# Point mutants of an antibody Fv modelled against a BolA/IbaG family protein

The target was a BolA/IbaG family iron-sulfur metabolism protein from the Bacteroidota/Chlorobiota group.

Target sequence: MTQQEFYDELKALAAQKEIKVRLEAGNFEGGLCTVDHQQVILINRRHHQTRRVNVLARALHEVGLDDLYVKPALRDRIDDEVAANMSTE

Starting Fv, with heavy (H:) and light (L:) chains each numbered sequentially: VH: QVQLQQSGPRLVRPSQTLSLTCAISGDSISIDDDEWSWIRQSPSRGLEWLGRTQFHDDSTNDYAVSVKSRITVNPDTSRNQFTLQLNSVTPEDTALYYCARTTDDENGIFIPFAYWGQGTLVTVSS VL: QSALTQPASVSGSPGQSITISCTGTSSGGVDIDLLSWYQQHPDKAPKVLLYEVSKRPSGVSSRFSGSKSGNTASLTISGLQAEDQADYHCSSRAGIFTYVFGGGTKLTVL

Predicted starting complex, target first:
């Protein structure tokens, strides 16, 4: 899977959870946040595609995906990012 | 060529709703992640961004705090246009109103307000 | 008050270079890296000159250039021409989802 294909698949998971993915230019890291009492996943438009995928994967992990089917490759990508992010923080 | 053509009444009475339309030609309003904005200009306030809509199945709208309680921006993909409604207007809403499109350059970099309509002068007066 | 401050007016003679500043307030949440510049002639809509501080869209003269230092962005017009006489506006994000404009600068070509 390319990074674009991962992004599109992760965005489709967010849609199944009824969570909007908002792509905005700025100096923020992005992630899961609350806007007007609704969950939103904020992605920084200035980030390259791999970093957008990383943020989206972490956000979906926080949301929880136990109630959905997640393709094995997509599950592995999410798990890899969560593991990598915890080791750097 | 992308063009934004504005229409709507030029005189509105206080307490009424100001309604303006921006029609798009040369491209589709339904382009993902493009922003479709309303901006107004007055001598006392200069240029003032009012709000935007982004096309998705459920439109995403953001509004300036100063007008958030009175404003609605509605996309209409079937007519390739979007509208401004500003409720409960006062003479302080007298301004030259513009619609504008934000879209990407060739490299995917956002160009804020890359295209502008011709402007509509709206007077709010008894 | 706007979170972006511009001088009210500047002037220059043909052939000179001039610079117009746009300064974000320290508390305004302005993203100077996303700052854009617009030219507006009388009775015309604004036209984008620069975005992300220094990027120039296709069809905009290379006489227009941009830079930043700290919370201040600058528009430089080199080789000043009579048709450069216009109003100039800066704009950026003032939070994640909103925009702000500066007060505008009237350029007079002497």
């Amino acid at each position: 899977m390319t990074q674009q294909e991962f992004y599109d698949e992760l965005k489709a998971l967010a849609a199944q959870k009824e969570i909007k993915v908002r792509l905005e230019a700025g100096n923020f890291e992005g992630g899961l946040c609350t806007v007007d009492h609704q969950q939103v996943i904020l992605i920084n438009r200035r980030h390259h595609q791999t970093r957008r995928v990383n943020v989206l994967a972490r956000a979906l992990h926080e949301v929880g995906l136990d109630d959905l089917y997640v393709k094995p490759a997509l599950r592995d990508r999410i798990d890899d990012e969560v593991a990598a992010n915890m080791s750097t923080e | 060529q992308v063009q934004l053509q504005q229409s709507g009444p030029r005189l509105v009475r206080p307490s009424q709703t100001l309604s303006l339309t921006c029609a798009i030609s040369g491209d589709s309003i339904s382009i993902d992640d493009d922003e479709w904005s309303w901006i107004r200009q007055s001598p006392s306030r200069g240029l003032e961004w009012l709000g935007r809509t982004q096309f998705h199945d459920d439109s995403t709208n953001d509004y300036a705090v100063s007008v958030k309680s009175r404003i609605t921006v509605n996309p209409d993909t079937s007519r390739n246009q979007f509208t401004l409604q500003l409720n409960s207007v006062t003479p302080e809403d007298t301004a030259l109103y513009y619609c504008a499109r934000t879209t990407d350059d060739e490299n995917g970099i956002f160009i804020p307000f890359a295209y502008w309509g011709q402007g509509t002068l709206v007077t709010v007066s008894s | 008050q706007s979170a972006l401050t511009q001088p009210a007016s500047v002037s220059g003679s043909p052939g000179q270079s001039i610079t117009i500043s746009c300064t974000g307030t320290s508390s305004g949440g302005v993203d100077i890296d996303l700052l854009s510049w617009y030219q507006q002639h009388p009775d015309k809509a604004p036209k984008v000159l620069l975005y992300e501080v220094s990027k120039r869209p296709s069809g905009v003269s290379s006489r227009f250039s941009g830079s930043k230092s700290g919370n201040t962005a600058s528009l430089t017009i080199s080789g000043l021409q009579a048709e450069d006489q216009a109003d100039y506006h800066c704009s950026s994000r003032a939070g994640i989802f909103t925009y702000v404009f500066g007060g505008g600068t009237k350029l007079t070509v002497l």

All structures and binding outcomes described here were computed, not measured.

## H:Q54E

The H:Q54E mutant, in CDR-H2, was predicted to bind far worse than its parent, the starting Fv. The glutamine had only grazed target R22 and L23, and the mutant could not be placed reliably on the target. An added negative charge may have been unwelcome near target E24, which already had H:E35 and H:D62 close by.

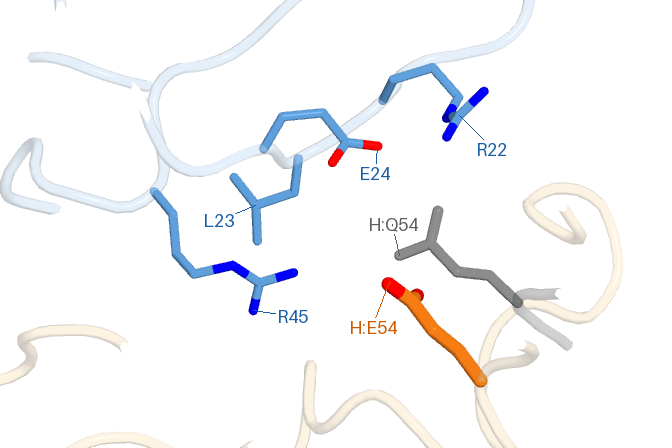
H:Q54E beside target R22, L23, E24 and R45, with the old side chain in gray, the new one in orange and target residues in blue. The close-ups each come from a single predicted structure, whose polar contacts are dashed; only those that persist from model to model count as bonds in the text.

## H:D33L

In CDR-H1, H:D33L left predicted binding essentially unchanged and was not kept. The aspartate had made marginal contact with target L23 and R45. Leucine packed against L23 and formed a hydrogen bond to R45 through its backbone, but this closer approach brought no net gain in the starting Fv.

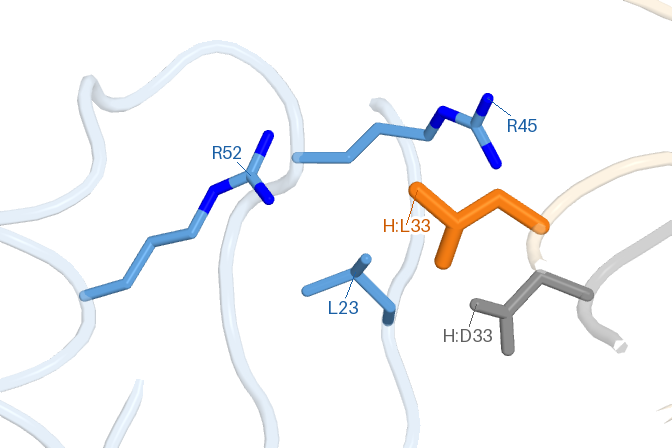
H:D33L with target L23, R45 and R52.

## L:F97Y

The CDR-L3 mutation L:F97Y was expected to reduce affinity sharply. Phenylalanine had rested on target strand residues R22, E24, V35 and L42, whereas the tyrosine mutant gave no trustworthy model of the complex. A hydroxyl may be costly to bury against this partly nonpolar surface.

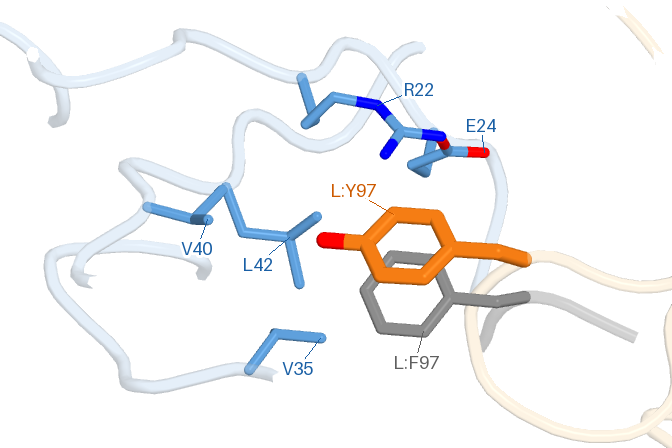
L:F97Y with target R22, E24, V35, V40 and L42.

## L:R93G

The L:R93G mutant, also in CDR-L3, scored about level with the parent and was not retained. Glycine gave up the salt bridge to target E24 and made no consistent contact, while L:I96 lost its packing on target E24 and L42. New heavy-chain interactions may have compensated: target R45 gained a hydrogen bond with the H:D33 backbone and a salt bridge with H:E35, and H:H56 hydrogen-bonded to target Y7.

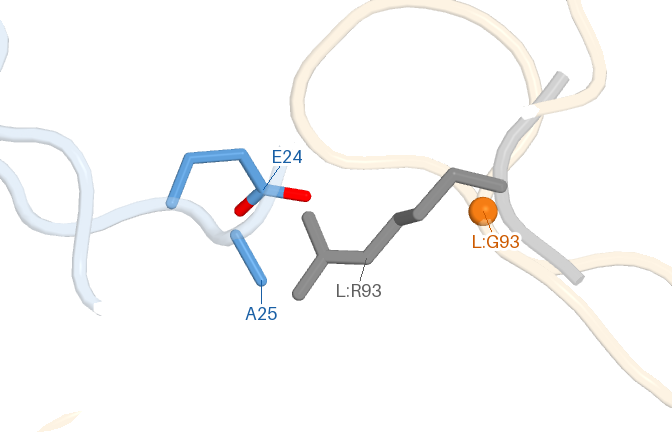
L:R93G with target E24 and A25.

## L:R93K

L:R93K was predicted to strengthen binding, and this mutant became the parent. Lysine preserved the salt bridge to target E24. Hydrogen bonds also appeared between the H:D33 backbone and target R45, and between H:Q54 and the backbone of target L23. Since glycine had produced the same H:D33 bond, removing the bulky arginine may have let the heavy chain settle against the target, with lysine doing so without sacrificing the charge pair.

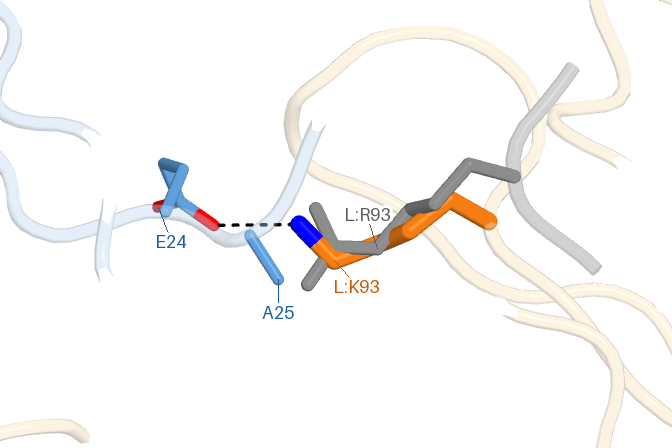
L:R93K with target E24 and A25.

## H:D33L

Introduced into the parent carrying L:K93, H:D33L gave a better predicted binder and was carried forward. Here the aspartate had already lain against target L23, with its backbone hydrogen-bonded to target R45, and leucine packed against both residues. Target K11 gained a hydrogen bond with H:H56 and a salt bridge with H:D57, while the H:Q54 bond to the target L23 backbone was lost. A nonpolar side chain probably suited that target leucine better than a carboxylate did, although the earlier neutral result suggested that the benefit depended on the rest of the interface.

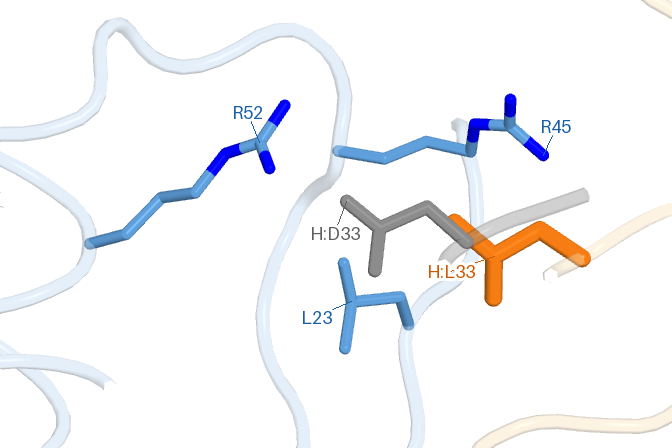
H:D33L with target L23, R45 and R52.

## L:F97Y

On the parent with L:K93 and H:L33, L:F97Y was predicted to weaken binding. Tyrosine kept the ring's contacts with target R22, E24 and V35, but not with L42. The heavy chain also lost H:L33 packing on target R45, the H:H56 hydrogen bond to target Y7 and the H:K68 salt bridge to target D36. Accommodating the hydroxyl may therefore have shifted the whole Fv.

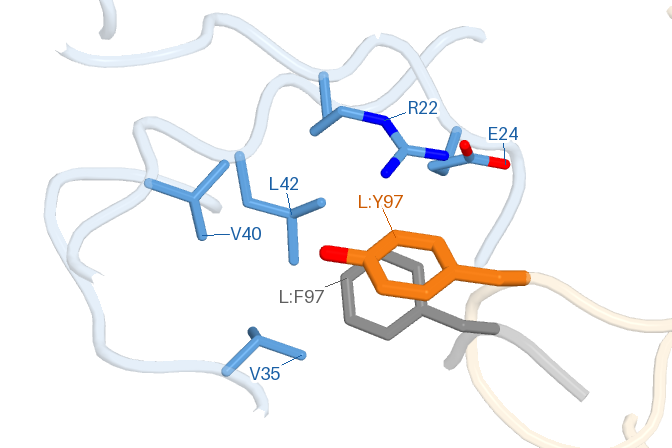
L:F97Y with target R22, E24, V35, V40 and L42.

## L:F97V

The L:F97V mutant scored below the parent. Where phenylalanine had covered target R22, E24, V35 and L42, valine reached only E24. Hydrophobicity alone was apparently insufficient, as a short, branched side chain could not span the same surface.

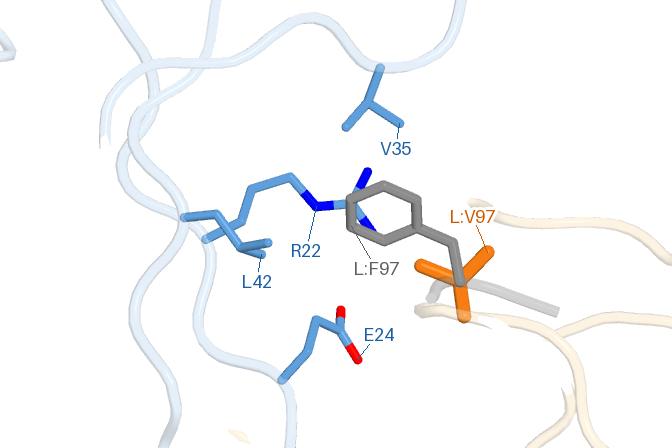
L:F97V with target R22, E24, V35 and L42.

## L:D31I

In CDR-L1, L:D31I made no appreciable difference to predicted affinity, and the parent was kept. The aspartate had hydrogen-bonded to target N27, whereas isoleucine merely brushed the target loop at A25, G26 and N27. That bond probably contributed little, as is common where water can satisfy the same polar groups.

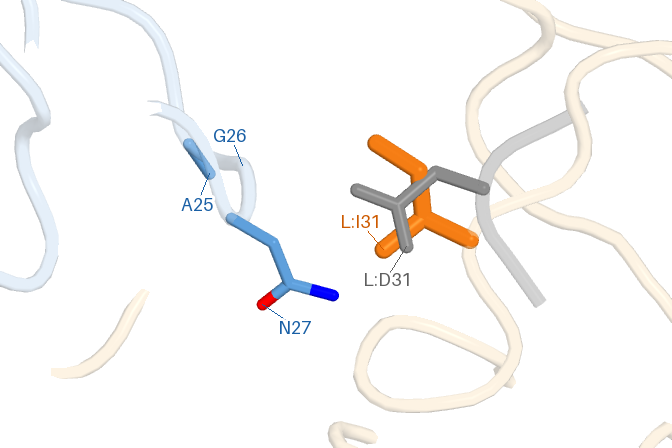
L:D31I with target A25, G26 and N27.

## H:S59W

The CDR-H2 mutation H:S59W was expected to enhance affinity, and it was incorporated into the parent. Serine and tryptophan alike made only glancing contact with target K20. Elsewhere, H:L33 and H:F110 stopped packing on target R45, and H:H56 lost its hydrogen bond to target Y7. These contacts did not explain the improvement.

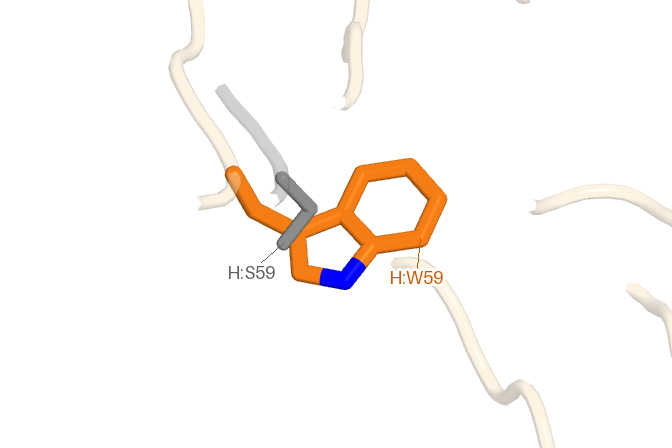
H:S59W, with no target residue near enough to be drawn.

## H:L33P

H:L33P yielded a poorer predicted binder than the new parent. Proline packed on target L23, as leucine had. Meanwhile, H:H56 switched its hydrogen bond from target K11 to Y7, H:D57 packed against target K11, and H:Q54 regained its bond to the target L23 backbone. Proline's constrained backbone may have strained CDR-H1, although the contacts showed no clear cause.

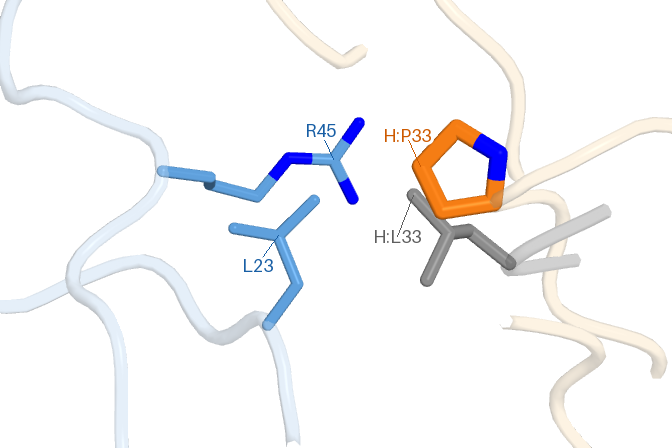
H:L33P with target L23 and R45.

## H:L33F

The H:L33F mutant scored far below the parent. Phenylalanine retained leucine's contact with target L23 and also reached R45, and H:T60 gained a hydrogen bond to target K20. However, H:H56 no longer packed on target L23. The larger ring may have crowded the histidine away from their shared partner, at a cost that the added contacts did not repay.

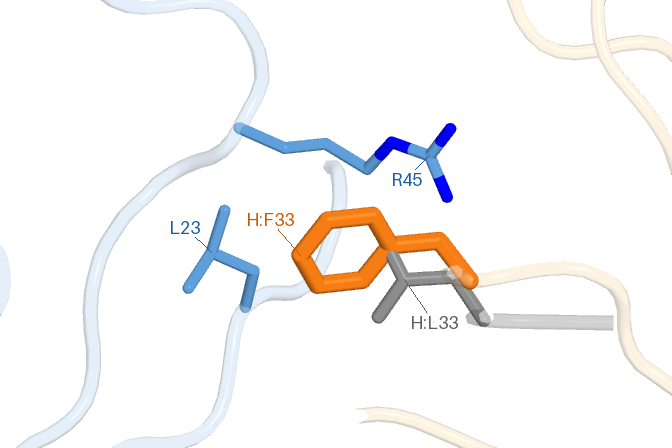
H:L33F with target L23 and R45.

## L:F97H

L:F97H was predicted to weaken binding greatly. Histidine still lay against target R22 and E24 and now hydrogen-bonded to them, while H:F110 regained contact with target R45. The packing that phenylalanine had made on target V35 and L42 was gone. Polar bonds to the charged side of this patch seemed a poor substitute for covering its hydrophobic side.

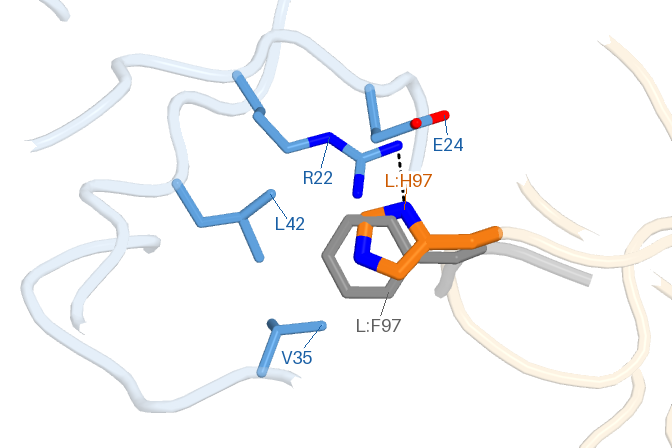
L:F97H with target R22, E24, V35 and L42.

## L:I96E

With L:I96E in CDR-L3, the Fv was predicted to bind worse. Isoleucine had packed against target E24, F28 and L42, and glutamate kept only F28 and L42. A carboxylate there was probably penalized both by nonpolar surroundings and by the like charge of target E24.

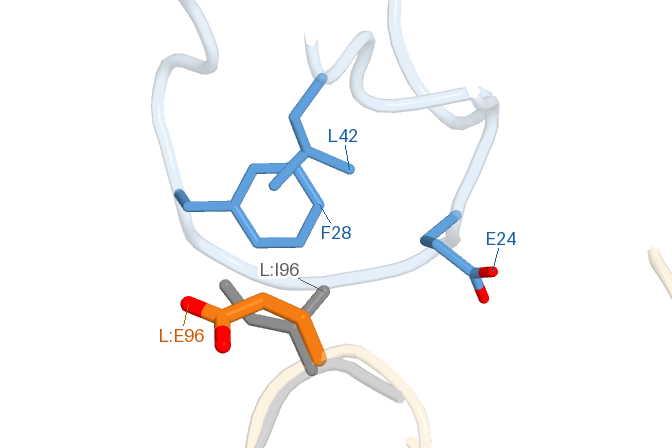
L:I96E with target E24, F28 and L42.

## L:F97Y

In the parent that included H:W59, L:F97Y was expected to reduce affinity. Tyrosine matched phenylalanine's contacts with target R22, E24, V35 and L42, so lost packing could not account for the result. A penalty for burying the hydroxyl remained a plausible explanation across all the backgrounds in which it had been tried.

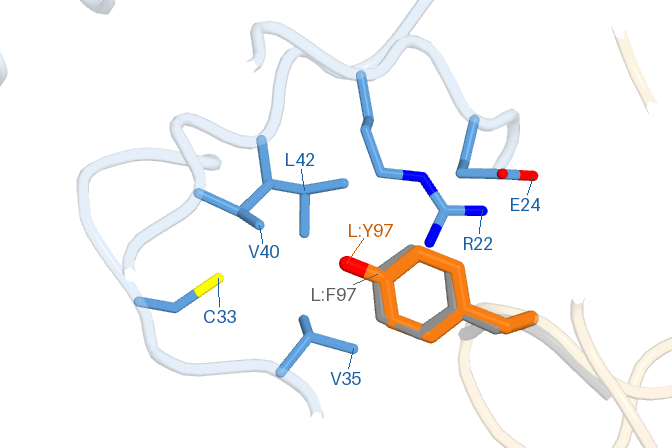
L:F97Y with target R22, E24, C33, V35, V40 and L42.

## H:R52Y

The CDR-H2 mutant H:R52Y was a poorer predicted binder than the parent. Arginine had formed a salt bridge with target E24 while sitting near the like-charged target R22. Tyrosine hydrogen-bonded to both, and H:F110 picked up packing on target R45. The salt bridge appeared to be worth more than these gains and the relief of repulsion, perhaps because H:R52 also offset the charges of H:E35 and H:D62 near target E24.

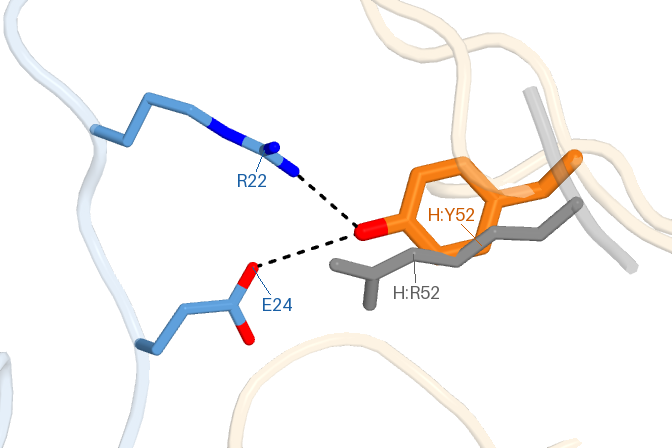
H:R52Y with target R22 and E24.

## H:D33L, H:S59W and L:R93K combined

The best design of the series carried H:D33L, H:S59W and L:R93K. It was predicted to bind far better than the starting Fv, and its interface was modelled with confidence.

Final sequence: VH: QVQLQQSGPRLVRPSQTLSLTCAISGDSISIDLDEWSWIRQSPSRGLEWLGRTQFHDDWTNDYAVSVKSRITVNPDTSRNQFTLQLNSVTPEDTALYYCARTTDDENGIFIPFAYWGQGTLVTVSS VL: QSALTQPASVSGSPGQSITISCTGTSSGGVDIDLLSWYQQHPDKAPKVLLYEVSKRPSGVSSRFSGSKSGNTASLTISGLQAEDQADYHCSSKAGIFTYVFGGGTKLTVL

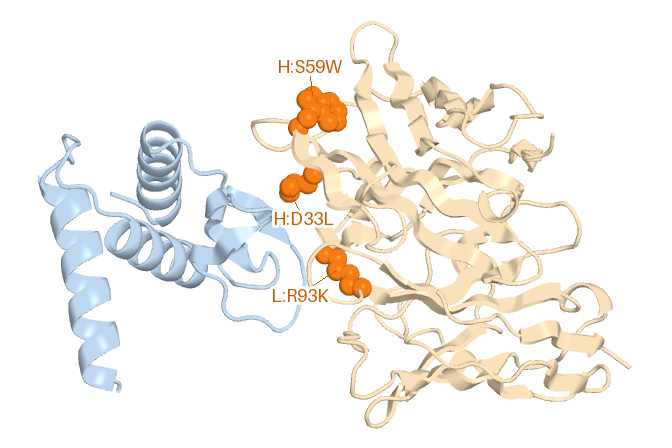
The whole final complex, with the target in pale blue, the Fv in pale orange and the side chains at H:L33, H:W59 and L:K93 as orange spheres.

## What the predictions favored

The predictions favored nonpolar CDR-L3 side chains over the target patch formed by R22, E24, F28, V35 and L42. At L:F97, phenylalanine outperformed the smaller valine and the more polar tyrosine and histidine, and at L:I96, isoleucine outperformed glutamate. Against target L23, H:L33 was preferred to proline or the bulkier phenylalanine, and to aspartate once L:K93 was present.

Around target E24, the models favored positive charge from H:R52 and L:K93. Tyrosine could not stand in for the heavy-chain arginine, whereas the light-chain position did best with lysine, arginine being no better than glycine. The predictions argued against adding an acid at H:Q54. They also preferred tryptophan to serine at H:W59, for no evident structural reason.

The final model further paired H:H56 and H:D57 with target K11, H:D104 with target R45, and framework residues H:D62 and H:K68 with target R22 and D36, respectively, but these positions were not mutated. The hydrogen bond from L:D31 to target N27 appeared dispensable. Overall, the predictions favored well-fitted hydrophobic side chains beside salt bridges to target E24, and disfavored trading the central ring packing or the H:R52 charge for extra hydrogen bonds.